# Reading a minibinder's interface with PYL9

The starting design is a 66-residue minibinder that lays a strand and two helices against its target, the abscisic acid receptor PYL9 of vascular plants. The structures and outcomes here are all computational predictions, not experimental measurements.

Target sequence: MMDGVEGGTAMYGGLETVQYVRTHHQHLCRENQCTSALVKHIKAPLHLVWSLVRRFDQPQKYKPFVSRCTVIGDPEIGSLREVNVKSGLPATTSTERLELLDDEEHILGIKIIGGDHRLKNYSSILTVHPEIIEGRAGTMVIESFVVDVPQGNTKDETCYFVEALIRCNLKSLADVSERLASQDITQ

Starting design: MRRRRLLVFYDEDYGTATYNWVDEDDDDDDGSIVRRREEYKEMFREASGDGEDALAFLLALFLAKR

Modelled complex:
């Protein structure tokens, strides 16, 4: 049985976006897990947005809660990054593995495998897509995840919390990439 | 579960759409799900006022290990 298309599809690229999310951003989600996908439209050309996203070794270039990141050697599939979180937060580190990096189709896959946080069995996929926004080159970014629901929490809480984190990251990605695009135009 | 539908909602502050897979067998209706999200958002704002500090506070409450 296919799920129907509902409600909000016209706001974000219509049926094609919904179909892409169903096909490429639907994670296998077990009963003790929750999953979601977020879409952000960015007024910057794809190559600028992807140049930030693809840097597995430098998430701090756009992620506001990362202070530093260390990767041994050149990043490749299976590489681990040790992410340090900014001071004043209850978690201090996250160990994350590069699962997929496709520069031709613009797909990034990450799994969180450790850290002093409660995100267990976290996997995510991020894709970027060219589009035209107000007559200029733009980028649609889609980021989706699946994660365990920690004991003592609900699916809604867990999803909201991860969604909020991704929203902050995507807003910052937009801010940084749009600023870079503006600098290129004004020269 | 084999039957899931997408619930889509928009956050005007961040300019993002969220696509949630919702099991059709769950007790919750769409209105309840959306209402709880708004409650979490307001709790977030009350805790910090201005975004990044609110997220830091929620991280403290959610991600702290025992």
């Amino acid at each position: 049985m296919m799920d129907g298309v509902e409600g909000g599809t016209a706001m974000y690229g219509g049926l094609e976006t919904v179909q892409y999310v169903r096909t490429h951003h639907q994670h296998l989600c077990r009963e003790n897990q929750c999953t979601s996908a977020l879409v952000k439209h960015i007024k910057a050309p794809l190559h600028l947005v992807w140049s930030l996203v693809r840097r597995f070794d430098q998430p701090q270039k756009y992620k506001p809660f990362v202070s530093r990141c260390t990767v041994i050697g050149d990043p490749e599939i299976g590489s681990l990054r040790e992410v340090n979180v900014k001071s004043g937060l209850p978690a201090t580190t996250s160990t994350e593995r590069l699962e997929l990096l496709d520069d031709e189709e613009h797909i990034l896959g990450i799994k969180i495998i450790g850290g002093d946080h409660r995100l267990k069995n976290y996997s995510s996929i991020l894709t970027v897509h060219p589009e035209i926004i107000e007559g200029r080159a733009g980028t649609m970014v889609i980021e989706s995840f699946v994660v365990d629901v920690p004991q003592g929490n609900t699916k809604d809480e867990t999803c909201y919390f991860v969604e909020a984190l991704i929203r902050c990251n995507l807003k910052s990605l937009a801010d940084v990439s749009e600023r870079l695009a503006s600098q290129d135009i004004t020269q | 579960m084999r039957r899931r539908r997408l619930l889509v909602f928009y956050d005007e502050d961040y300019g993002t759409a969220t696509y949630n897979w919702v099991d059709e067998d769950d007790d919750d209706d769409d209105g309840s799900i959306v209402r709880r999200r708004e409650e979490y958002k307001e709790m977030f704002r009350e805790a910090s006022g201005d975004g990044e500090d609110a997220l830091a506070f929620l991280l403290a409450l959610f991600l702290a290990k025992r």

The binder's second strand pairs with the target strand carrying A37 and V39. Its first helix faces target D156, Y160 and E163. Its second helix covers a largely nonpolar patch formed by target F65, L89, P90, F161 and L165. Every edit is made to the binder, starting from the best design so far.

## Trial 1

Problem: What happens when Y14->D, N20->H and W21->R are made together?

Solution: The design scores far below the start and is dropped. Binder Y14 had rested against target R167, C168 and K171, N20 had hydrogen-bonded to target S36 and E163, and W21 had covered target V21, Q26 and their neighbors. No reliable complex emerges. Trading two rings for charges may cost too much buried surface, but no single edit can be blamed.

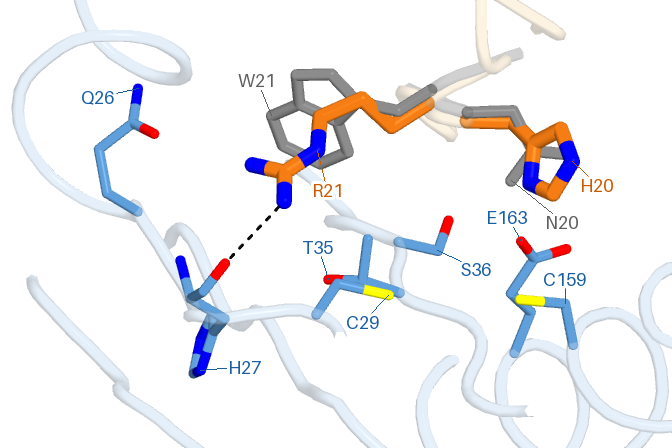
W21->R and N20->H near target Q26, T35, S36 and E163, with old side chains gray, new ones orange and target residues blue. Here and below, any dashes link polar atoms that lie close in one sampled model; the text follows the consensus of the predictions, so the two can differ.

## Trial 2

Problem: How does the combination of Y14->Q, L59->V and A60->Y fare?

Solution: Computed binding goes down, so the start stays. Binder Q14 keeps the backbone hydrogen bond to target K40 but loses target C168 and K171. Binder V59 trades target L89, P90 and F161 for L165, while Y60 spreads from target P90 across the surrounding patch. Binder R37 also loses target D156 and Y160. These effects cannot be separated.

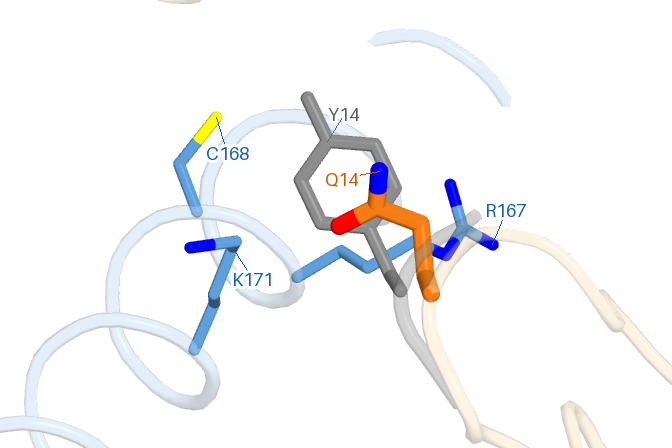
Y14->Q beside target R167, C168 and K171.

## Trial 3

Problem: What does W21->Y, a smaller ring on the second strand, do?

Solution: It is expected to reduce affinity and is not kept. Tryptophan spans target V21, H25, Q26 and T35 through A37, whereas tyrosine reaches only T35. The site appears to need the broad indole face.

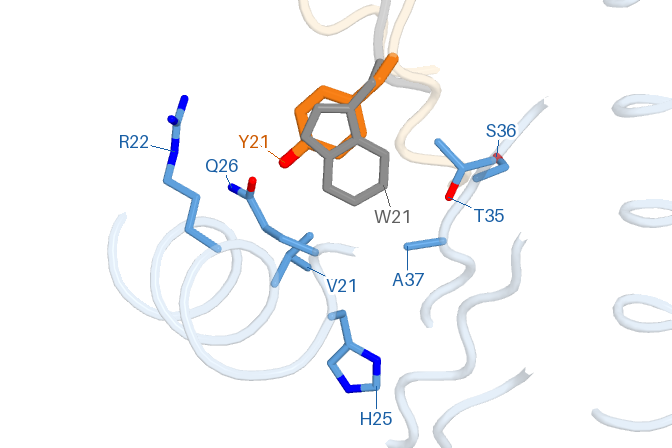
W21->Y among target V21, H25, Q26 and T35.

## Trial 4

Problem: What follows from Y19->W on the same strand?

Solution: The calculation strongly disfavors it, and it is discarded. Binder Y19 had nestled among target V18, V21, A37 and V39 while its backbone paired with A37. With tryptophan, the binder cannot be placed with confidence, perhaps because the larger ring crowds the strand pairing.

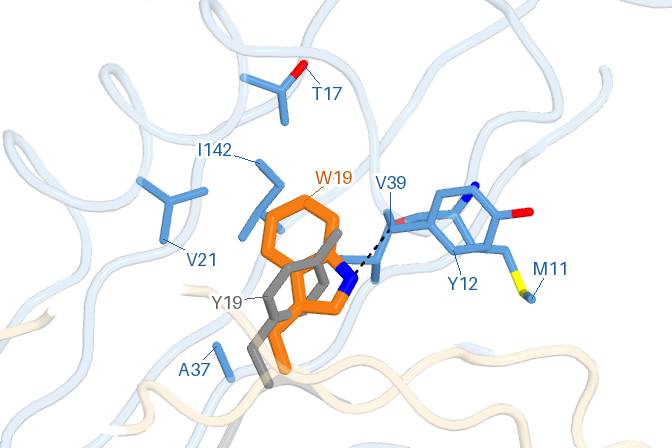
Y19->W with target T17, V21, A37 and V39.

## Trial 5

Problem: Does L59->I in the second helix change anything?

Solution: It is predicted to be harmless, but without a gain the start stays. Leucine touches target L89, P90 and F161, and isoleucine touches A164 and L165 instead. One set of nonpolar contacts seems to replace another evenly.

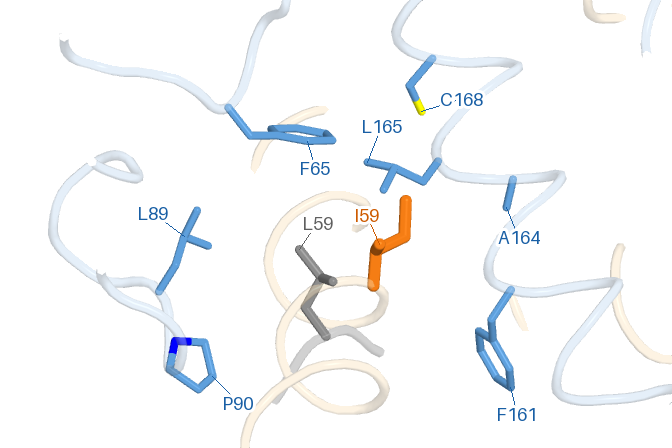
L59->I amid target L89, P90, F161, A164 and L165.

## Trial 6

Problem: What about a small polar residue there, L59->S?

Solution: It scores level with the start and is set aside. Serine stays against target P90 and F161 and gives up L89, while binder L55 picks up target F161. Position 59 apparently does not need bulk in this design.

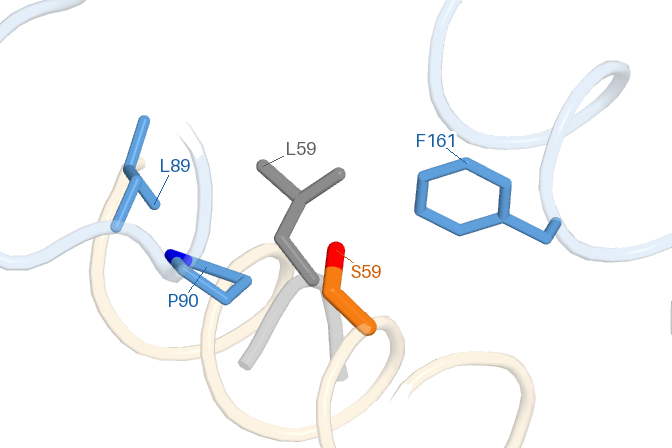
L59->S near target L89, P90 and F161.

## Trial 7

Problem: How do R5->F, L55->W and L63->I behave together?

Solution: Computed binding falls sharply, and none is retained. Binder R5 had no lasting target contact, L55 lay against target F65, L165 and C168, and L63 met target H117 through L119 and F161. The new complex is too uncertain to read. Crowding by tryptophan is plausible but is not tested alone.

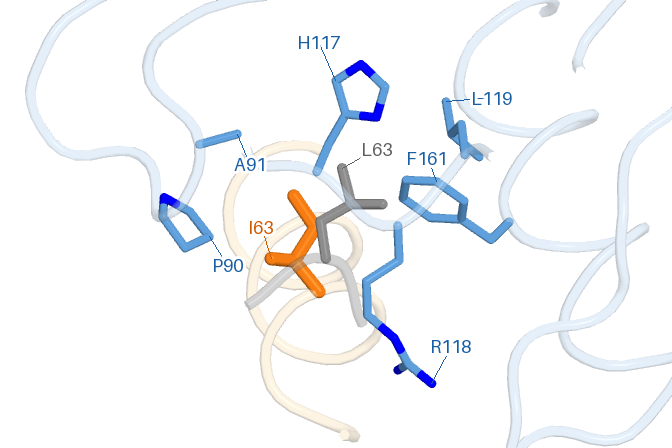
L63->I with target H117, R118, L119 and F161.

## Trial 8

Problem: What is the effect of K65->Y in the binder's tail?

Solution: Predicted affinity is essentially unchanged, so the start remains. Lysine leans on target D116, while tyrosine only grazes target R118. This peripheral position seems to contribute little either way.

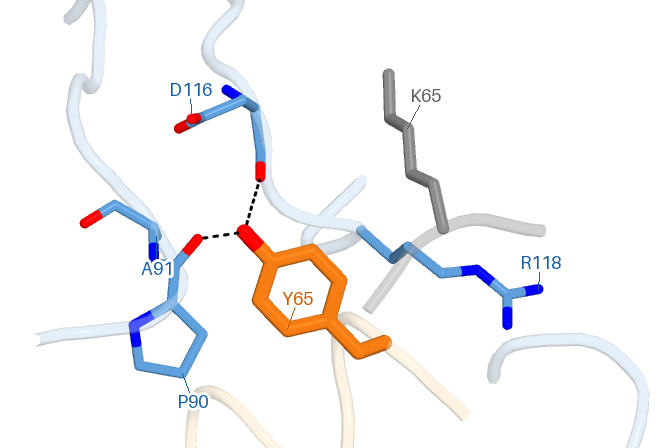
K65->Y near target D116 and R118, with the old binder superimposed on the new pose.

## Trial 9

Problem: On the second strand, what comes of N20->Y?

Solution: It is expected to enhance affinity and gives the new best design so far. Asparagine's hydrogen bonds to target S36 and E163 give way to a ring resting on target C159. Binder W21 gains a backbone hydrogen bond with target T35, though it loses target V21 and H25. Ring burial and longer strand pairing may outweigh the lost contacts.

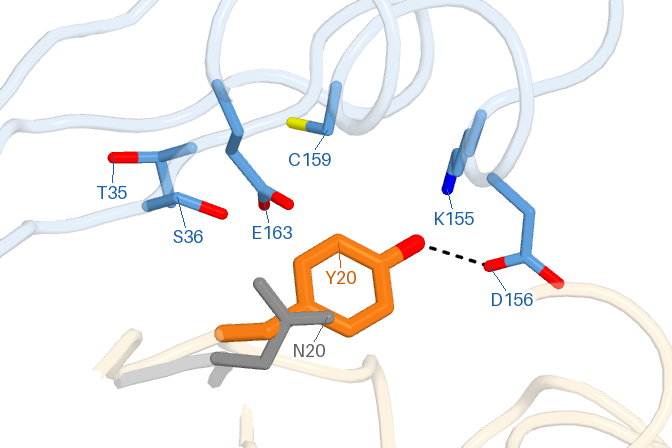
N20->Y among target S36, D156, C159 and E163.

## Trial 10

Problem: With Y20 in place, how does Y19->I fare?

Solution: It scores below the best design so far and is dropped. Isoleucine keeps target V21 and V39 but loses side-chain contact with V18 and A37. The backbone bond from binder W21 to target T35 also goes. Although isoleucine suits strands, it may be too short to fill this site.

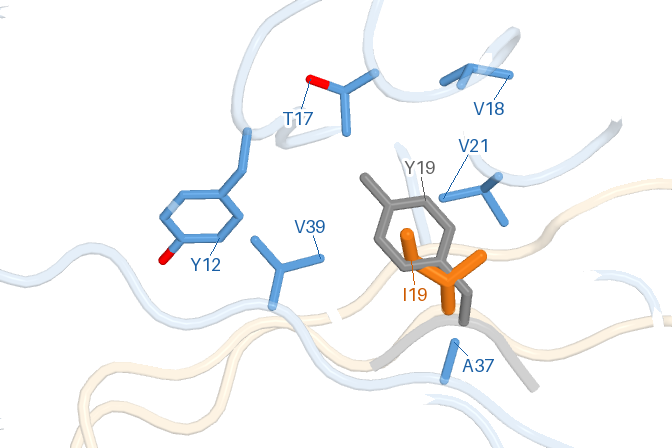
Y19->I with target V18, V21, A37 and V39.

## Trial 11

Problem: Does L58->I in the second helix matter?

Solution: The calculation is indifferent, and L58 stays. Leucine contacts target F161 and A164, while isoleucine has no consistent partner. Those contacts appear dispensable here.

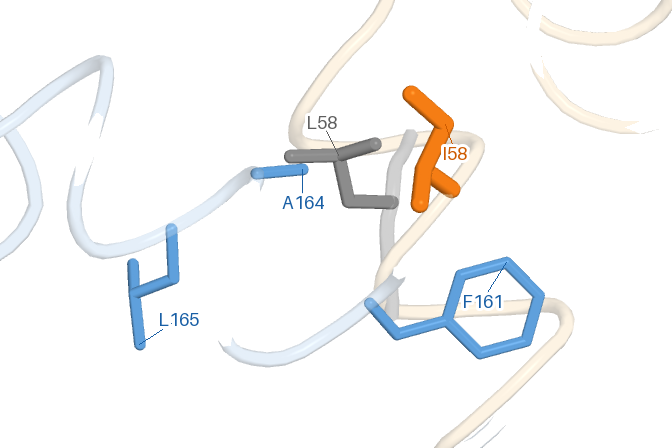
L58->I near target F161, A164 and L165.

## Trial 12

Problem: What does A60->F do in the same helix?

Solution: Computed binding holds steady, and the edit is not adopted. In this design, neither alanine nor phenylalanine makes lasting contact with the target, so the ring presumably has nothing to contribute.

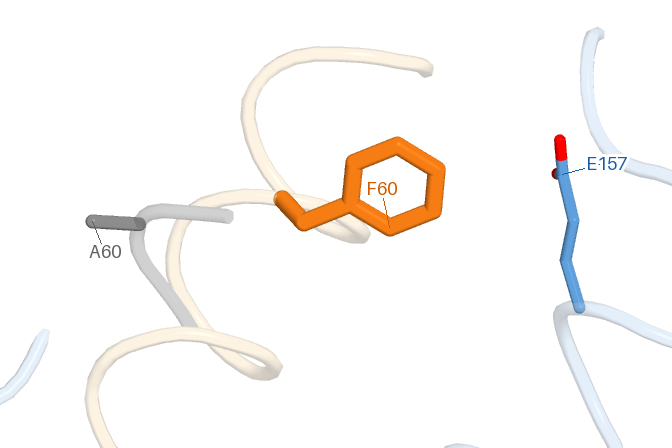
A60->F and target E157, with the old binder superimposed on the new pose.

## Trial 13

Problem: What happens when Y14->F removes a hydroxyl from the binder's loop?

Solution: The edit is predicted to be harmless but no help, so Y14 stays. Phenylalanine keeps the backbone bond to target K40 and the contacts with R167, C168 and K171. The ring seems to do the side chain's work without the hydroxyl.

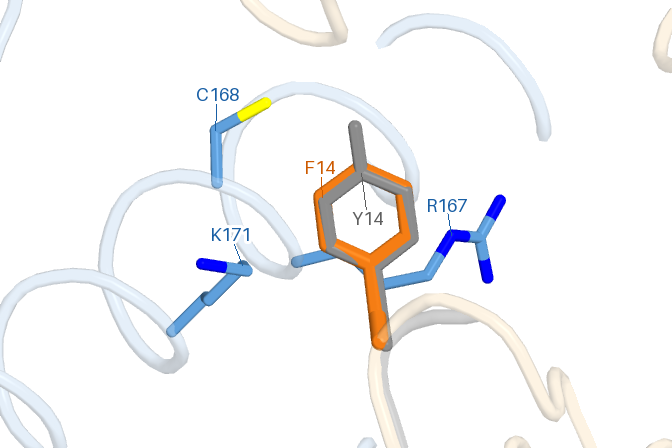
Y14->F beside target R167, C168 and K171.

## Trial 14

Problem: What results from combining A17->T, V34->A and L59->I?

Solution: Computed binding goes up, and all three are carried forward. Binder T17 keeps the backbone pairing with target V39, and position 34 stays clear of the target. Binder I59 moves from target P90 and F161 to A164 and L165, while W21 gains target V21, S36 and A37. Threonine favors strands and alanine favors helices, which may steady the fold. No edit earns individual credit, and L59->I alone was neutral in the starting design.

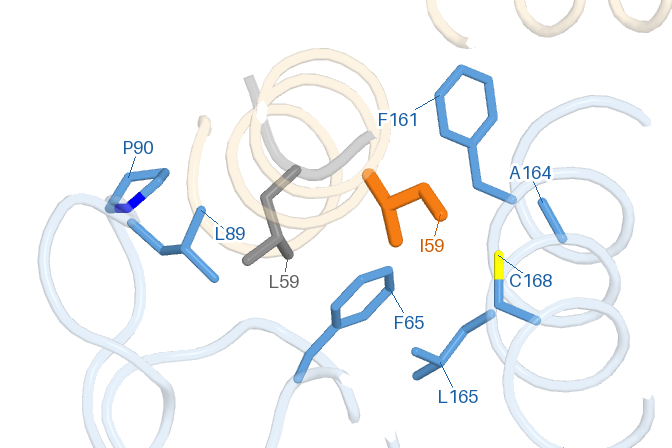
L59->I among target P90, F161, A164 and L165.

## Trial 15

Problem: How does Y19->I behave in this updated design?

Solution: It is predicted to be harmful, so tyrosine stays. This time isoleucine keeps target V18 and V21 but loses V39, and binder Y20 loses a hydrogen bond it has formed with target D156. In both designs, isoleucine covers only part of tyrosine's site, which may explain the repeated result.

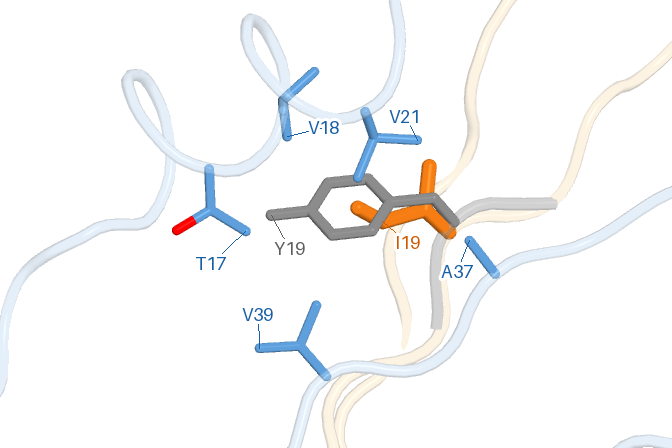
Y19->I near target V18, V21, A37 and V39.

## Trial 16

Problem: What does K41->A in the first helix do?

Solution: The calculation disfavors it, and K41 is retained. Both residues merely brush target Y160, and elsewhere binder F57 loses target L89. The local contacts do not explain the drop.

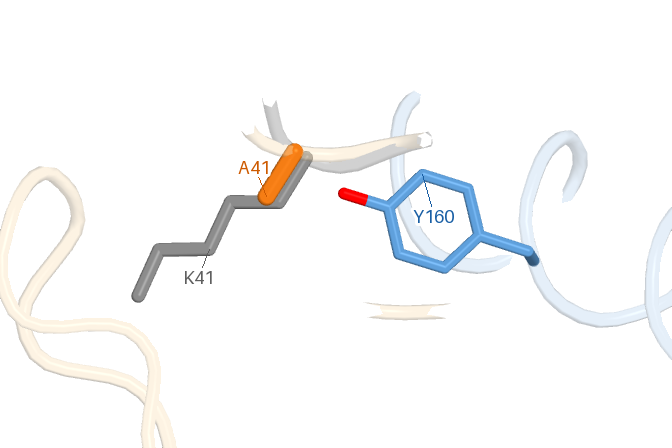
K41->A near target Y160.

## Trial 17

Problem: Does T18->A on the second strand make a difference?

Solution: It scores about even with the best design so far, which stays. Threonine sits against target L38 and E163, which alanine only skims. Binder Y19 gains a backbone bond to target S36 as Y20 loses its bond to target D156, so the changes may cancel.

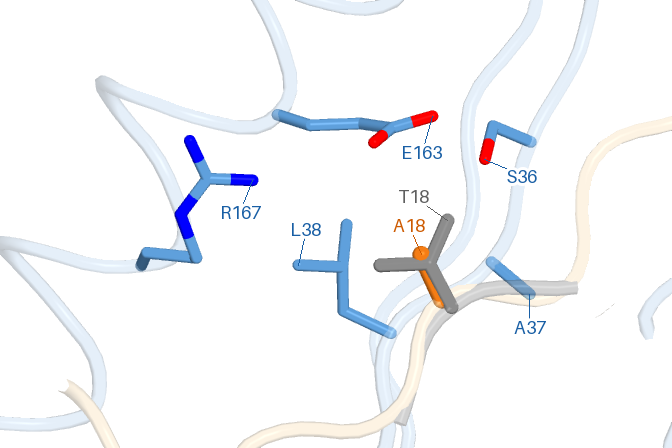
T18->A with target S36, A37, L38 and E163.

## Trial 18

Problem: What does A60->F do now that T17, A34 and I59 are present?

Solution: It is favored by the calculation and is kept. Binder A60 now touches target L89 and P90, and phenylalanine extends that contact to F65, V85 and L165. Unlike in trial 12, the position faces a nonpolar pocket, which probably lets the ring bury itself. Tyrosine reached this pocket in trial 2, but its companion edits obscure its effect.

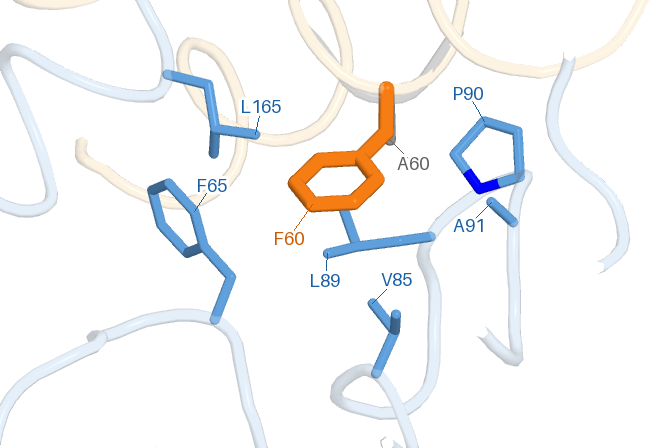
A60->F among target F65, V85, L89, P90 and L165.

## The resulting design

The best design overall carries A17->T, N20->Y, V34->A, L59->I and A60->F. It scores far above the start, and its interface is predicted with confidence.

Final design: MRRRRLLVFYDEDYGTTTYYWVDEDDDDDDGSIARRREEYKEMFREASGDGEDALAFLIFLFLAKR

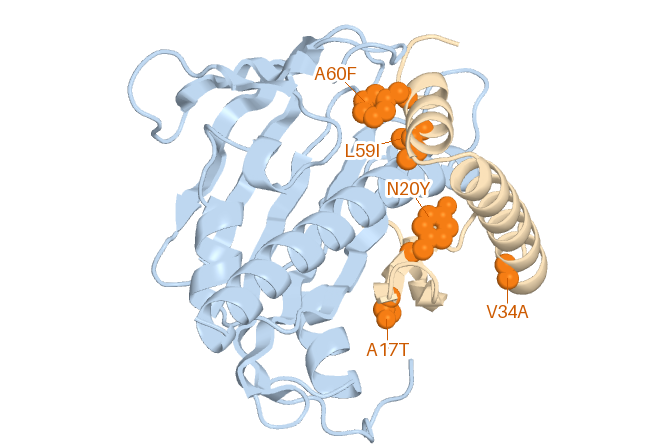
The final complex, with the target pale blue, the binder pale orange and side chains that differ from the start as orange spheres.

## What this target wants

The predictions favor a binder strand whose positions 17, 19 and 21 pair with the backbone of target V39, A37 and T35. Its aromatic residues have distinct jobs. Y19 fills the site at target V18, V21 and V39, Y20 lies on target C159 and hydrogen-bonds to D156, and W21 covers target V21 and Q26. At binder position 14, either tyrosine or phenylalanine suits target R167, C168 and K171.

On the second helix, the predictions favor F60 in the pocket around target F65, V85 and L89, provided the helix presents it there. Binder F62 and L63 add nonpolar contacts and backbone bonds to target R118. Salt bridges join binder D11, R36 and R37 to target R167, D156 and E163, though those binder residues were never varied. Binder positions 18, 58, 59 and 65 tolerated the single edits tried.

The calculations argue against tryptophan or isoleucine at binder position 19, tyrosine at 21 and alanine at 41. They also suggest retesting a neutral edit once the design has changed, since the same side chain can meet a different surface.